# Fitting a helical minibinder to a Phyllosticta protein

How does a small protein cover an oily surface that is bordered by charges? This site posed that problem: tryptophans, phenylalanines and leucines, which favor being hidden from water, lay beside lysines and glutamates, which need water or a polar partner. The target was a heterokaryon incompatibility protein-domain-containing protein from Phyllosticta.

Target sequence: MALLNQFPYEDLETPSTIRLIKLEKRKINGLLVCDVHYREQTRATYTALSYCWGDDTEIRQIYLRRRPGGRLYLFPVHDSLGRFLDWAWNQRICSTWIWTDKICLDQSDRQEKQQQIPRMGDIFRNAEKVLAWLDMTKREGECLTPILDFENFFRGHKWKRCLKFNKLPQEMQSAVKQFSRLAYWRRVWVVQECAVAKKIVFVIGNKQASFEKVETGVS

Starting minibinder, three helices in 69 residues: MSASMRAFLQLLFLVFSVYVKENGFDDAAAALEAIADDVEADDDGDDEDIARRFYRQFLRVLRRWIRRR

Here is the predicted structure of the unmutated complex.
Amino acid sequence: MALLNQFPYEDLETPSTIRLIKLEKRKINGLLVCDVHYREQTRATYTALSYCWGDDTEIRQIYLRRRPGGRLYLFPVHDSLGRFLDWAWNQRICSTWIWTDKICLDQSDRQEKQQQIPRMGDIFRNAEKVLAWLDMTKREGECLTPILDFENFFRGHKWKRCLKFNKLPQEMQSAVKQFSRLAYWRRVWVVQECAVAKKIVFVIGNKQASFEKVETGVS
Amino acid sequence: MSASMRAFLQLLFLVFSVYVKENGFDDAAAALEAIADDVEADDDGDDEDIARRFYRQFLRVLRRWIRRR
């Protein structure tokens, strides 16, 4: 039993300091490795991970370290987060800074959590994008095909009429109901995380509902 | 606001509206319906201004709902 939280979290130096992780390209002892960096939020480019922790206990180990070549610390993560990290590693998303509450908040520090949880809206708002990890199977994702095409479904018409569920075509009504029943939405703040995002990507099974990238550089 | 982001916010609004109705959050459901009614009634306004007001109103409902949880 470790009396310390094995990874030695340092205090957040300023009100807007955040921790970010980056996946290392190589596993060590078969485990994923994440570097933990402290950054000023307004000077960092990062992806914020939006996901439901799930019912699983912490059953996957990863390594955390402060810097390349530094000491490795075993860190337990929920299986859902573990599956996301595997997915990201397989997608070669090793050059991207990621914010995720499980790792980037010191879960043993009640005072830090009390100070940082109210600020999570800003963390998601300022992220380059929000990645919603729905942790669903390919078959589950097939039921959500209309969600993948939602933008095209209403292109060129009065967007305001699409705010009433009962006015949606029946196929879209069915898909929206199924989407709303995902466990992902049961985590109270995920709706806010999605609503404030500059850009959002849903990972639906083995597909991505990439809501089209807006042209950057429009001022 | 881009068309893509507006479409996404419409999707999120619809999803949350279904969620709150199915789970018995009647105050939130009523507030979201009021937003939809207000937006639908504004045929003459500039779409960018209407979308910005929609987004602000939606966020206000979300923040209130979260705090009451």
């Amino acid at each position: 039993m470790a009396l310390l939280n094995q990874f030695p979290y340092e205090d957040l130096e300023t009100p807007s300091t955040i921790r970010l992780i980056k996946l290392e390209k190589r596993k060590i002892n078969g485990l994923l490795v994440c570097d933990v960096h402290y950054r000023e939020q307004t000077r960092a480019t990062y992806t914020a991970l939006s996901y439901c922790w799930g019912d699983d206990t912490e059953i996957r180990q990863i390594y955390l370290r402060r810097r390349p070549g530094g000491r490795l610390y075993l860190f337990p993560v929920h299986d859902s987060l573990g599956r996301f990290l595997d997915w990201a590693w397989n997608q070669r998303i090793c050059s991207t800074w990621i914010w995720t509450d499980k790792i980037c908040l010191d879960q043993s520090d009640r005072q830090e959590k009390q100070q940082q949880i109210p600020r999570m809206g800003d963390i998601f708002r300022n992220a380059e994008k929000v990645l919603a990890w729905l942790d669903m199977t390919k078959r589950e994702g097939e039921c959500l095909t209309p969600i993948l095409d939602f933008e095209n479904f209403f292109r060129g018409h009065k967007w305001k009429r699409c705010l009433k569920f009962n006015k949606l075509p029946q196929e879209m009504q069915s898909a929206v109901k199924q989407f709303s029943r995902l466990a992902y939405w049961r985590r109270v703040w995920v709706v806010q995380e999605c609503a404030v995002a500059k850009k959002i990507v849903f990972v639906i099974g083995n597909k991505q509902a990439s809501f089209e990238k807006v042209e950057t550089g429009v001022s | 606001m881009s068309a893509s982001m507006r479409a996404f916010l419409q999707l999120l609004f619809l999803v949350f509206s279904v969620y709150v109705k199915e789970n018995g959050f009647d105050d939130a459901a009523a507030a979201l319906e009021a937003i939809a009614d207000d937006v639908e009634a504004d045929d003459d306004g500039d779409d960018e201004d209407i979308a910005r007001r929609f987004y602000r109103q939606f966020l206000r409902v979300l923040r209130r709902w979260i705090r009451r949880r």

Every verdict on binding here came from a prediction, and the structures too were computed rather than measured. Residues numbered up to 69 belong to the binder, and all higher numbers to the target.

## Along the first helix

The L12M variant was predicted to bind about as strongly as the starting design. Leu12, in the binder's first helix, had rested against the target's Trp185, Val191 and Cys194. Methionine kept Trp185 and traded the other two for Phe202, suggesting some freedom in the shape of a nonpolar side chain here. Leucine stayed.

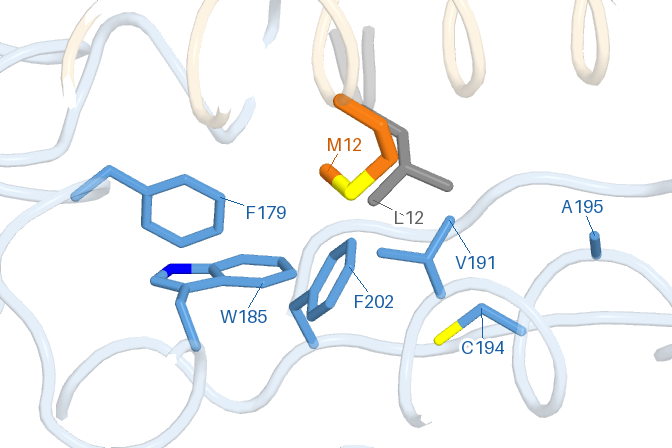
L12M near Trp185, Val191, Cys194 and Phe202, with the old side chain gray, the new one orange and target residues blue. Throughout, dashed lines are the polar contacts of just the one model drawn; only those that persist from model to model count as bonds in the text.

Together, L14M and V15K sharply lowered predicted affinity. The binder's Leu14 had nestled among Phe150, Cys162, Leu163, Phe165 and Leu168, and Val15 against Phe179, Ser180 and Trp185. The variant could not be placed reliably on the target. Burying a charged lysine was a plausible cause, although the methionine may have contributed.

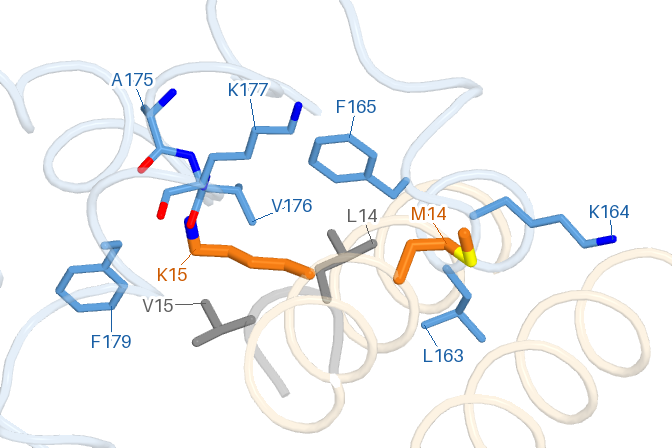
L14M and V15K laid onto the earlier design's pose, near target Leu163, Phe165 and Phe179.

When L14R and D42S were introduced, modelled binding was greatly weakened, and no dependable complex emerged. Arginine would have brought a charge into the hydrophobic pocket around Leu14. Asp42, in a binder loop, had hydrogen-bonded to Lys160 through its backbone, which serine could also offer, so the arginine seemed the likelier cause.

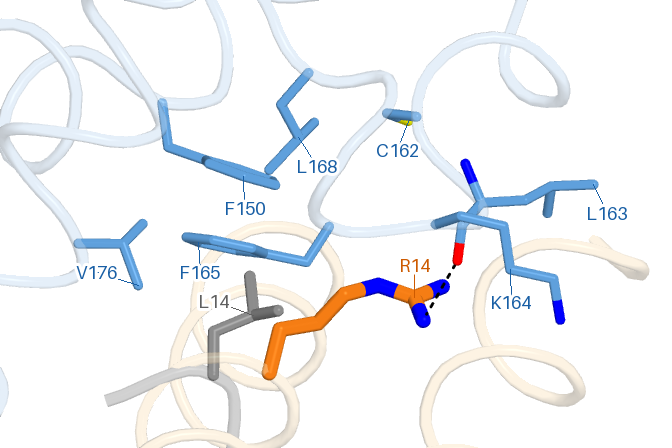
L14R among target Phe150, Cys162, Leu163, Phe165 and Leu168.

The variant with F8R and L9M was predicted to bind more strongly than the starting design. The binder's Phe8 had lain against Cys194, Ile200, Phe202 and Phe211. Arginine still touched Ile200 and Phe211, and added hydrogen bonds to the backbone of Cys194, Ala197 and Lys198. Its hydrocarbon stem and hydrogen-donating tip apparently suited a spot where nonpolar side chains met available carbonyls.

Meanwhile, Met9 reached Ala195, where Leu9 had held no lasting contact, and the binder's Asp47 engaged Trp159 and Lys160. Neither mutation was tried alone, and both were carried forward in the best design so far.

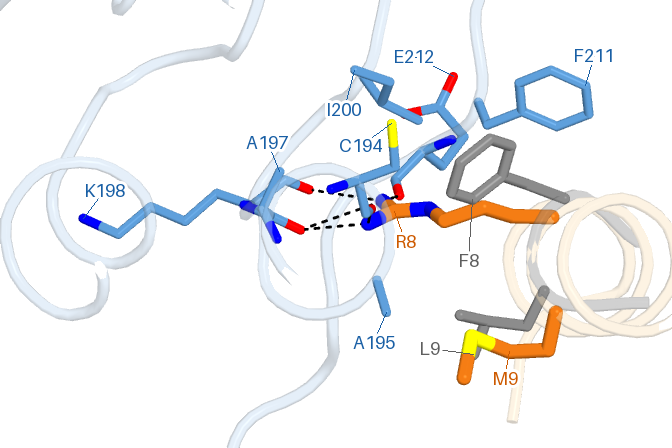
F8R and L9M with target Cys194, Ala195, Ala197, Lys198, Ile200 and Phe211.

R6L left predicted affinity about where it was. Arg6, early in the first helix, had leaned on the target's Trp159, and leucine did likewise, so the charge seemed dispensable for that contact. The mutation was not adopted at this step.

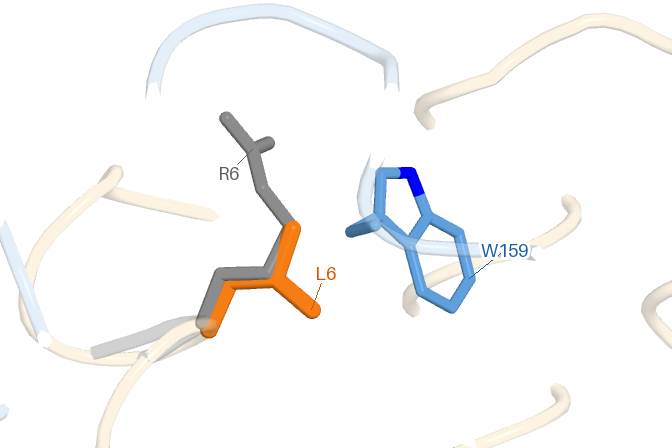
R6L beside target Trp159.

## The central face and its flanking helices

When A36I was introduced into the best design so far, predicted binding was essentially unchanged. Ala36, in the second helix, had touched the target's Leu163 and Lys164, while isoleucine touched only Lys164. Along the first helix, some contacts moved from Trp159 toward Phe154. The extra bulk brought no evident net gain, and alanine stayed.

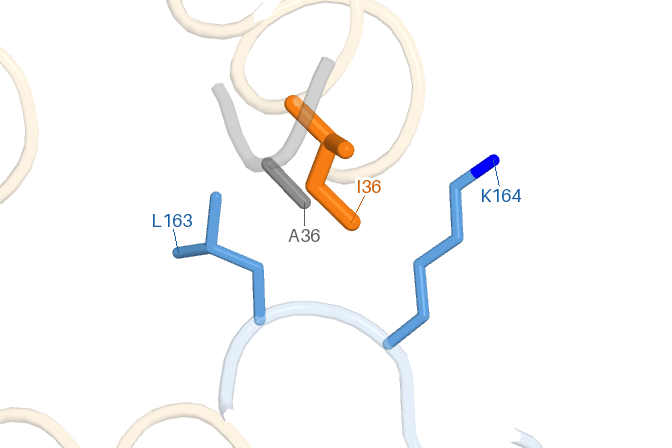
A36I beside target Leu163 and Lys164.

The variant carrying V15Q and D43Q was expected to bind far less strongly than the best design so far, and its position on the target was uncertain. Glutamine would have put a polar amide against Phe179 and Trp185, while the loop mutation removed the charge that had paired Asp43 with Lys160 in the starting design. Either could have mattered, though both variants with a polar residue at position 15 fared badly.

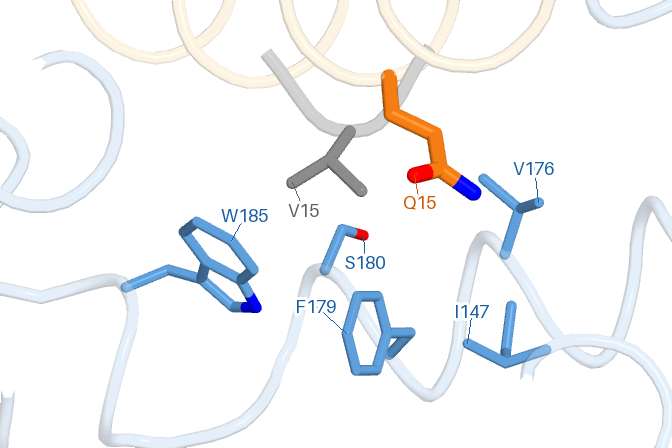
V15Q laid onto the earlier design's pose, near target Phe179, Ser180 and Trp185.

Combining D37Y with I66N cut computed affinity steeply. In the second helix, Asp37 had formed a salt bridge with the target's Lys164, whereas tyrosine found no stable partner. In the third, Ile66 had pressed against Trp189 and Gln192, which asparagine only grazed. A charge pair and nonpolar packing were lost together, so their costs could not be separated.

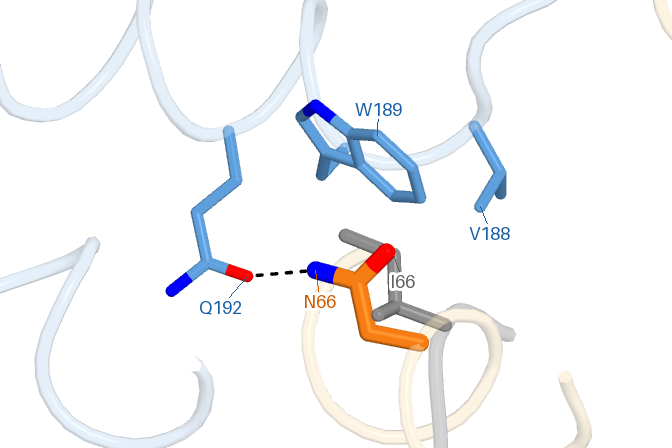
I66N near target Val188, Trp189 and Gln192.

With L11Q and L14K in place, predicted binding was much weaker, and there was no trustworthy pose to inspect. The binder's Leu11 had sat among Ile147, Phe150, Phe179 and Phe211, one helical turn from Leu14 and its pocket. An amide and a charge were probably too costly to strip of water on this oily face.

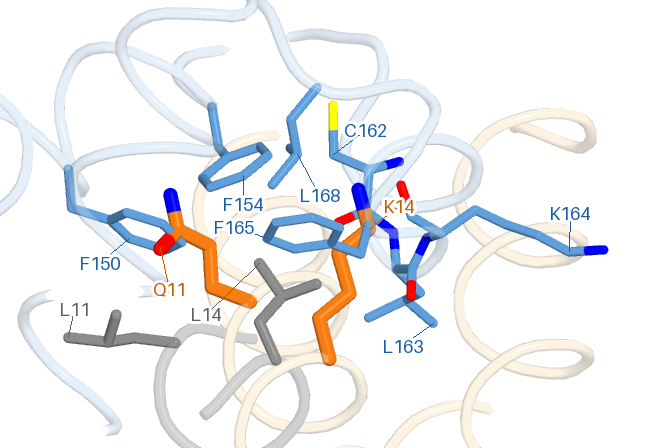
L11Q and L14K laid onto the earlier design's pose, near target Phe150, Leu163, Phe165 and Leu168.

The Q10V variant was modelled as binding more strongly than the best design so far. The binder's Gln10 had been surrounded by Phe150, Phe154, Trp159 and Leu163. Valine kept those neighbors except Trp159 and added Cys162, while Ala7 gained a contact with Phe154 and Met5 one with Lys213. A compact hydrocarbon presumably suited these surroundings better than an amide. Q10V was carried forward.

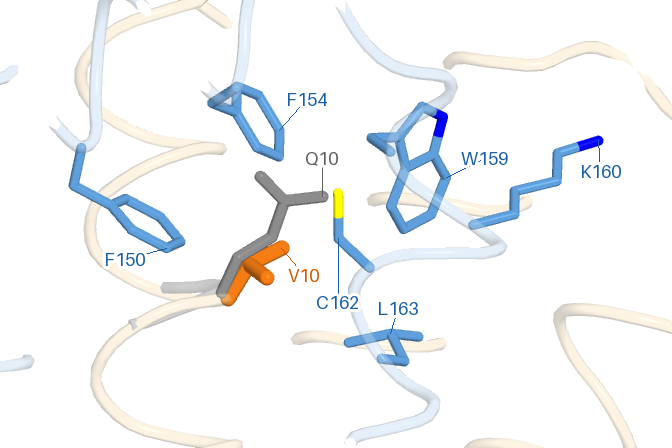
Q10V among target Phe150, Phe154, Trp159, Cys162 and Leu163.

## Contacts near the binder's termini

M1G made no appreciable difference to predicted affinity. Met1, at the tip of the binder, had no consistent hold on the target, and glycine merely brushed Glu212, Lys213 and Glu215. The position appeared to contribute little, and methionine was retained.

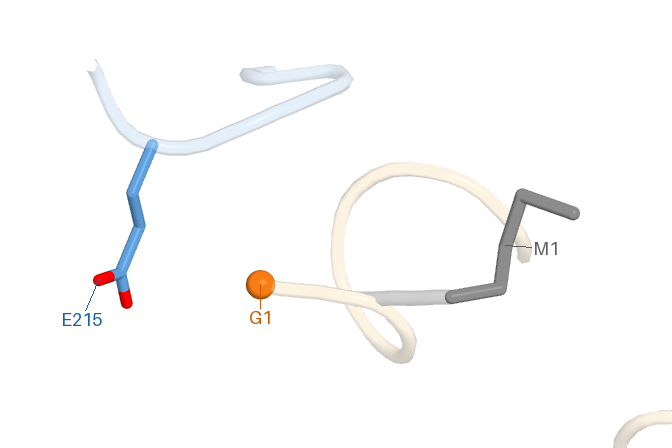
M1G near target Glu215, with the old binder laid onto the new pose.

When A3R was introduced, modelled binding stayed about level. Ala3, at the start of the first helix, had scarcely reached Glu151 and Phe154. Arginine lay against Phe154 and Arg155, but that brought two positive charges close together. Repulsion may have offset the added packing, and the mutation was set aside.

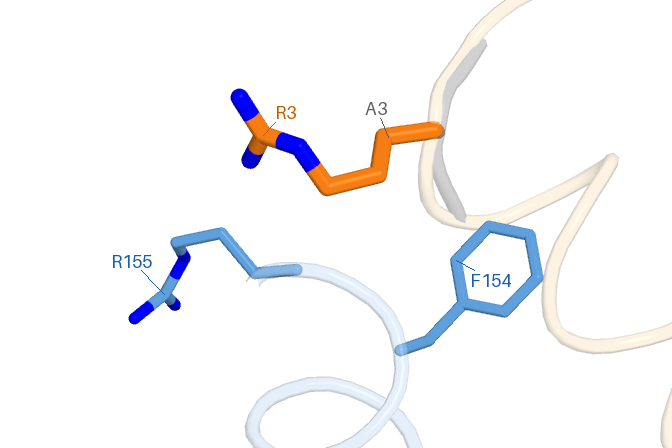
A3R beside target Phe154 and Arg155.

The I66Y variant was predicted to bind about as strongly as the best design so far. Ile66 had contacted the target's Val188, Trp189 and Gln192, and tyrosine kept the first two. Its ring apparently supplied enough nonpolar surface to stand in for isoleucine, which remained in the design.

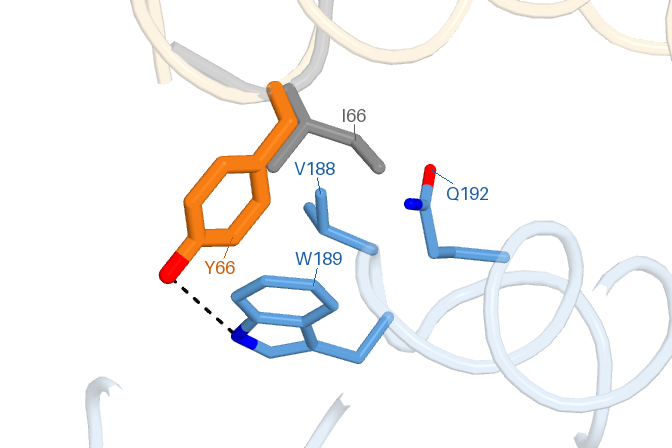
I66Y near target Val188, Trp189 and Gln192.

## Around the target's Trp159 and Gln192

I50T lowered predicted affinity by a wide margin. Ile50, in the third helix, had rested on the target's Trp159 and Lys160, and the smaller, more polar threonine held neither. The binder shifted on the target, and even Arg8 lost hydrogen bonds to the backbone of Lys198 and Phe211. That suggested Ile50 helped seat the whole binder, and it was kept.

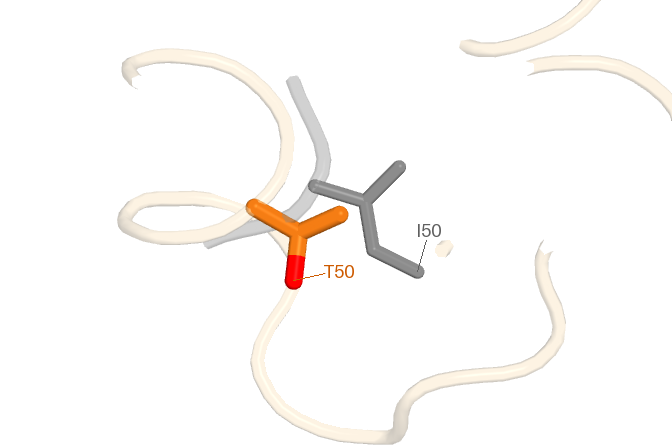
I50T, with the old binder laid onto the new pose and no target residue close enough to be drawn.

When R6L and L62N were introduced together, predicted binding improved. Leu6 touched Phe154 and Trp159, as arginine had. In the third helix, Leu62 had lain against Val191 and Gln192, while asparagine kept Val191 and hydrogen-bonded to Gln192. The binder's Tyr19 also gained contacts with Trp185 and Arg186.

Since R6L alone had changed little, the new pairing of amides was an attractive explanation. However, that earlier comparison preceded Q10V, and L62N was never tried alone. Both mutations were carried forward.

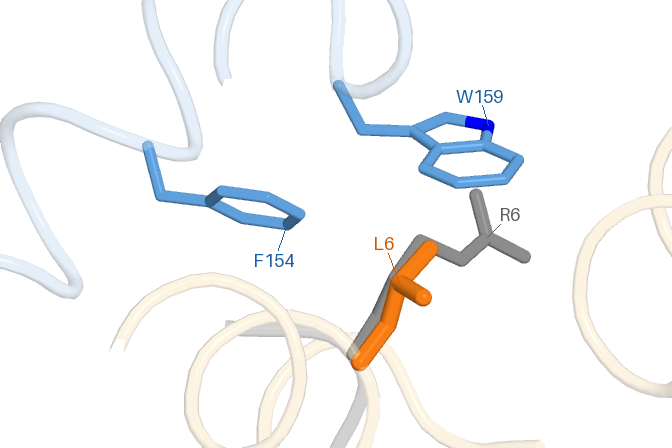
R6L beside target Phe154 and Trp159.

The V39I variant was expected to bind about as well as the best design so far. Valine and isoleucine both reached from the second helix to the target's Trp159, Lys160 and Leu163. The extra carbon fitted but found no new partner, so valine stayed.

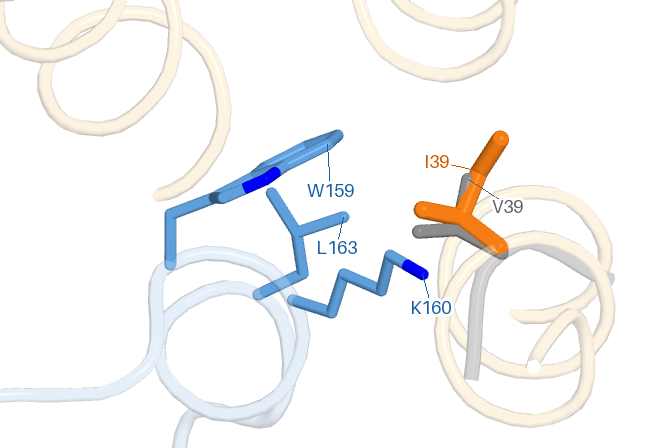
V39I near target Trp159, Lys160 and Leu163.

## The assembled interface

The best design overall combined R6L, F8R, L9M, Q10V and L62N. It was predicted to bind far better than the starting design, through a confidently modelled interface.

Final sequence: MSASMLARMVLLFLVFSVYVKENGFDDAAAALEAIADDVEADDDGDDEDIARRFYRQFLRVNRRWIRRR

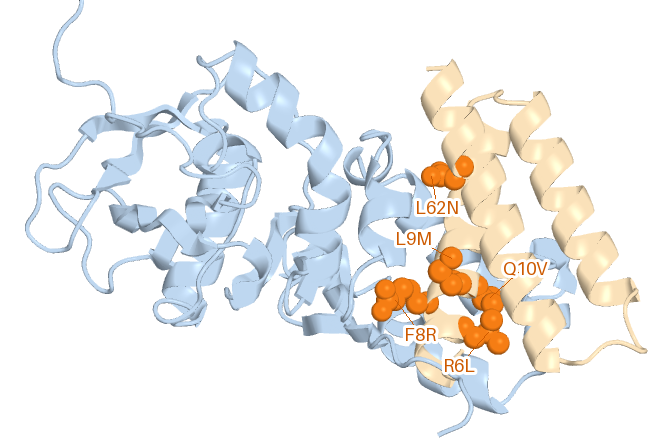
The whole final complex, with the target pale blue, the binder pale orange and the side chains that differ from the start as orange spheres.

So what did this target want from a binder? The predictions favored a nonpolar face on the first helix, with Val10, Leu11, Leu14 and Val15 covering the target's surface around Phe150, Leu163, Phe179 and Trp185, and either leucine or methionine at position 12. They also favored hydrophobic support from the third helix: isoleucine at 50 against Trp159, and isoleucine or tyrosine at 66 against Val188 and Trp189.

Polar groups were favored where they had specific partners. Arg8 met the target's backbone around Cys194, Asn62 met Gln192, and Asp37 met Lys164, although the evidence for each came from paired mutations. Extra bulk at binder positions 3, 36 and 39 brought no clear benefit.

The predictions argued against charges or amides at binder positions 11, 14 and 15, again on the evidence of pairs, and against giving up Asp37 and Ile66 together. Most directly, they argued against trading Ile50 for the smaller, more polar threonine.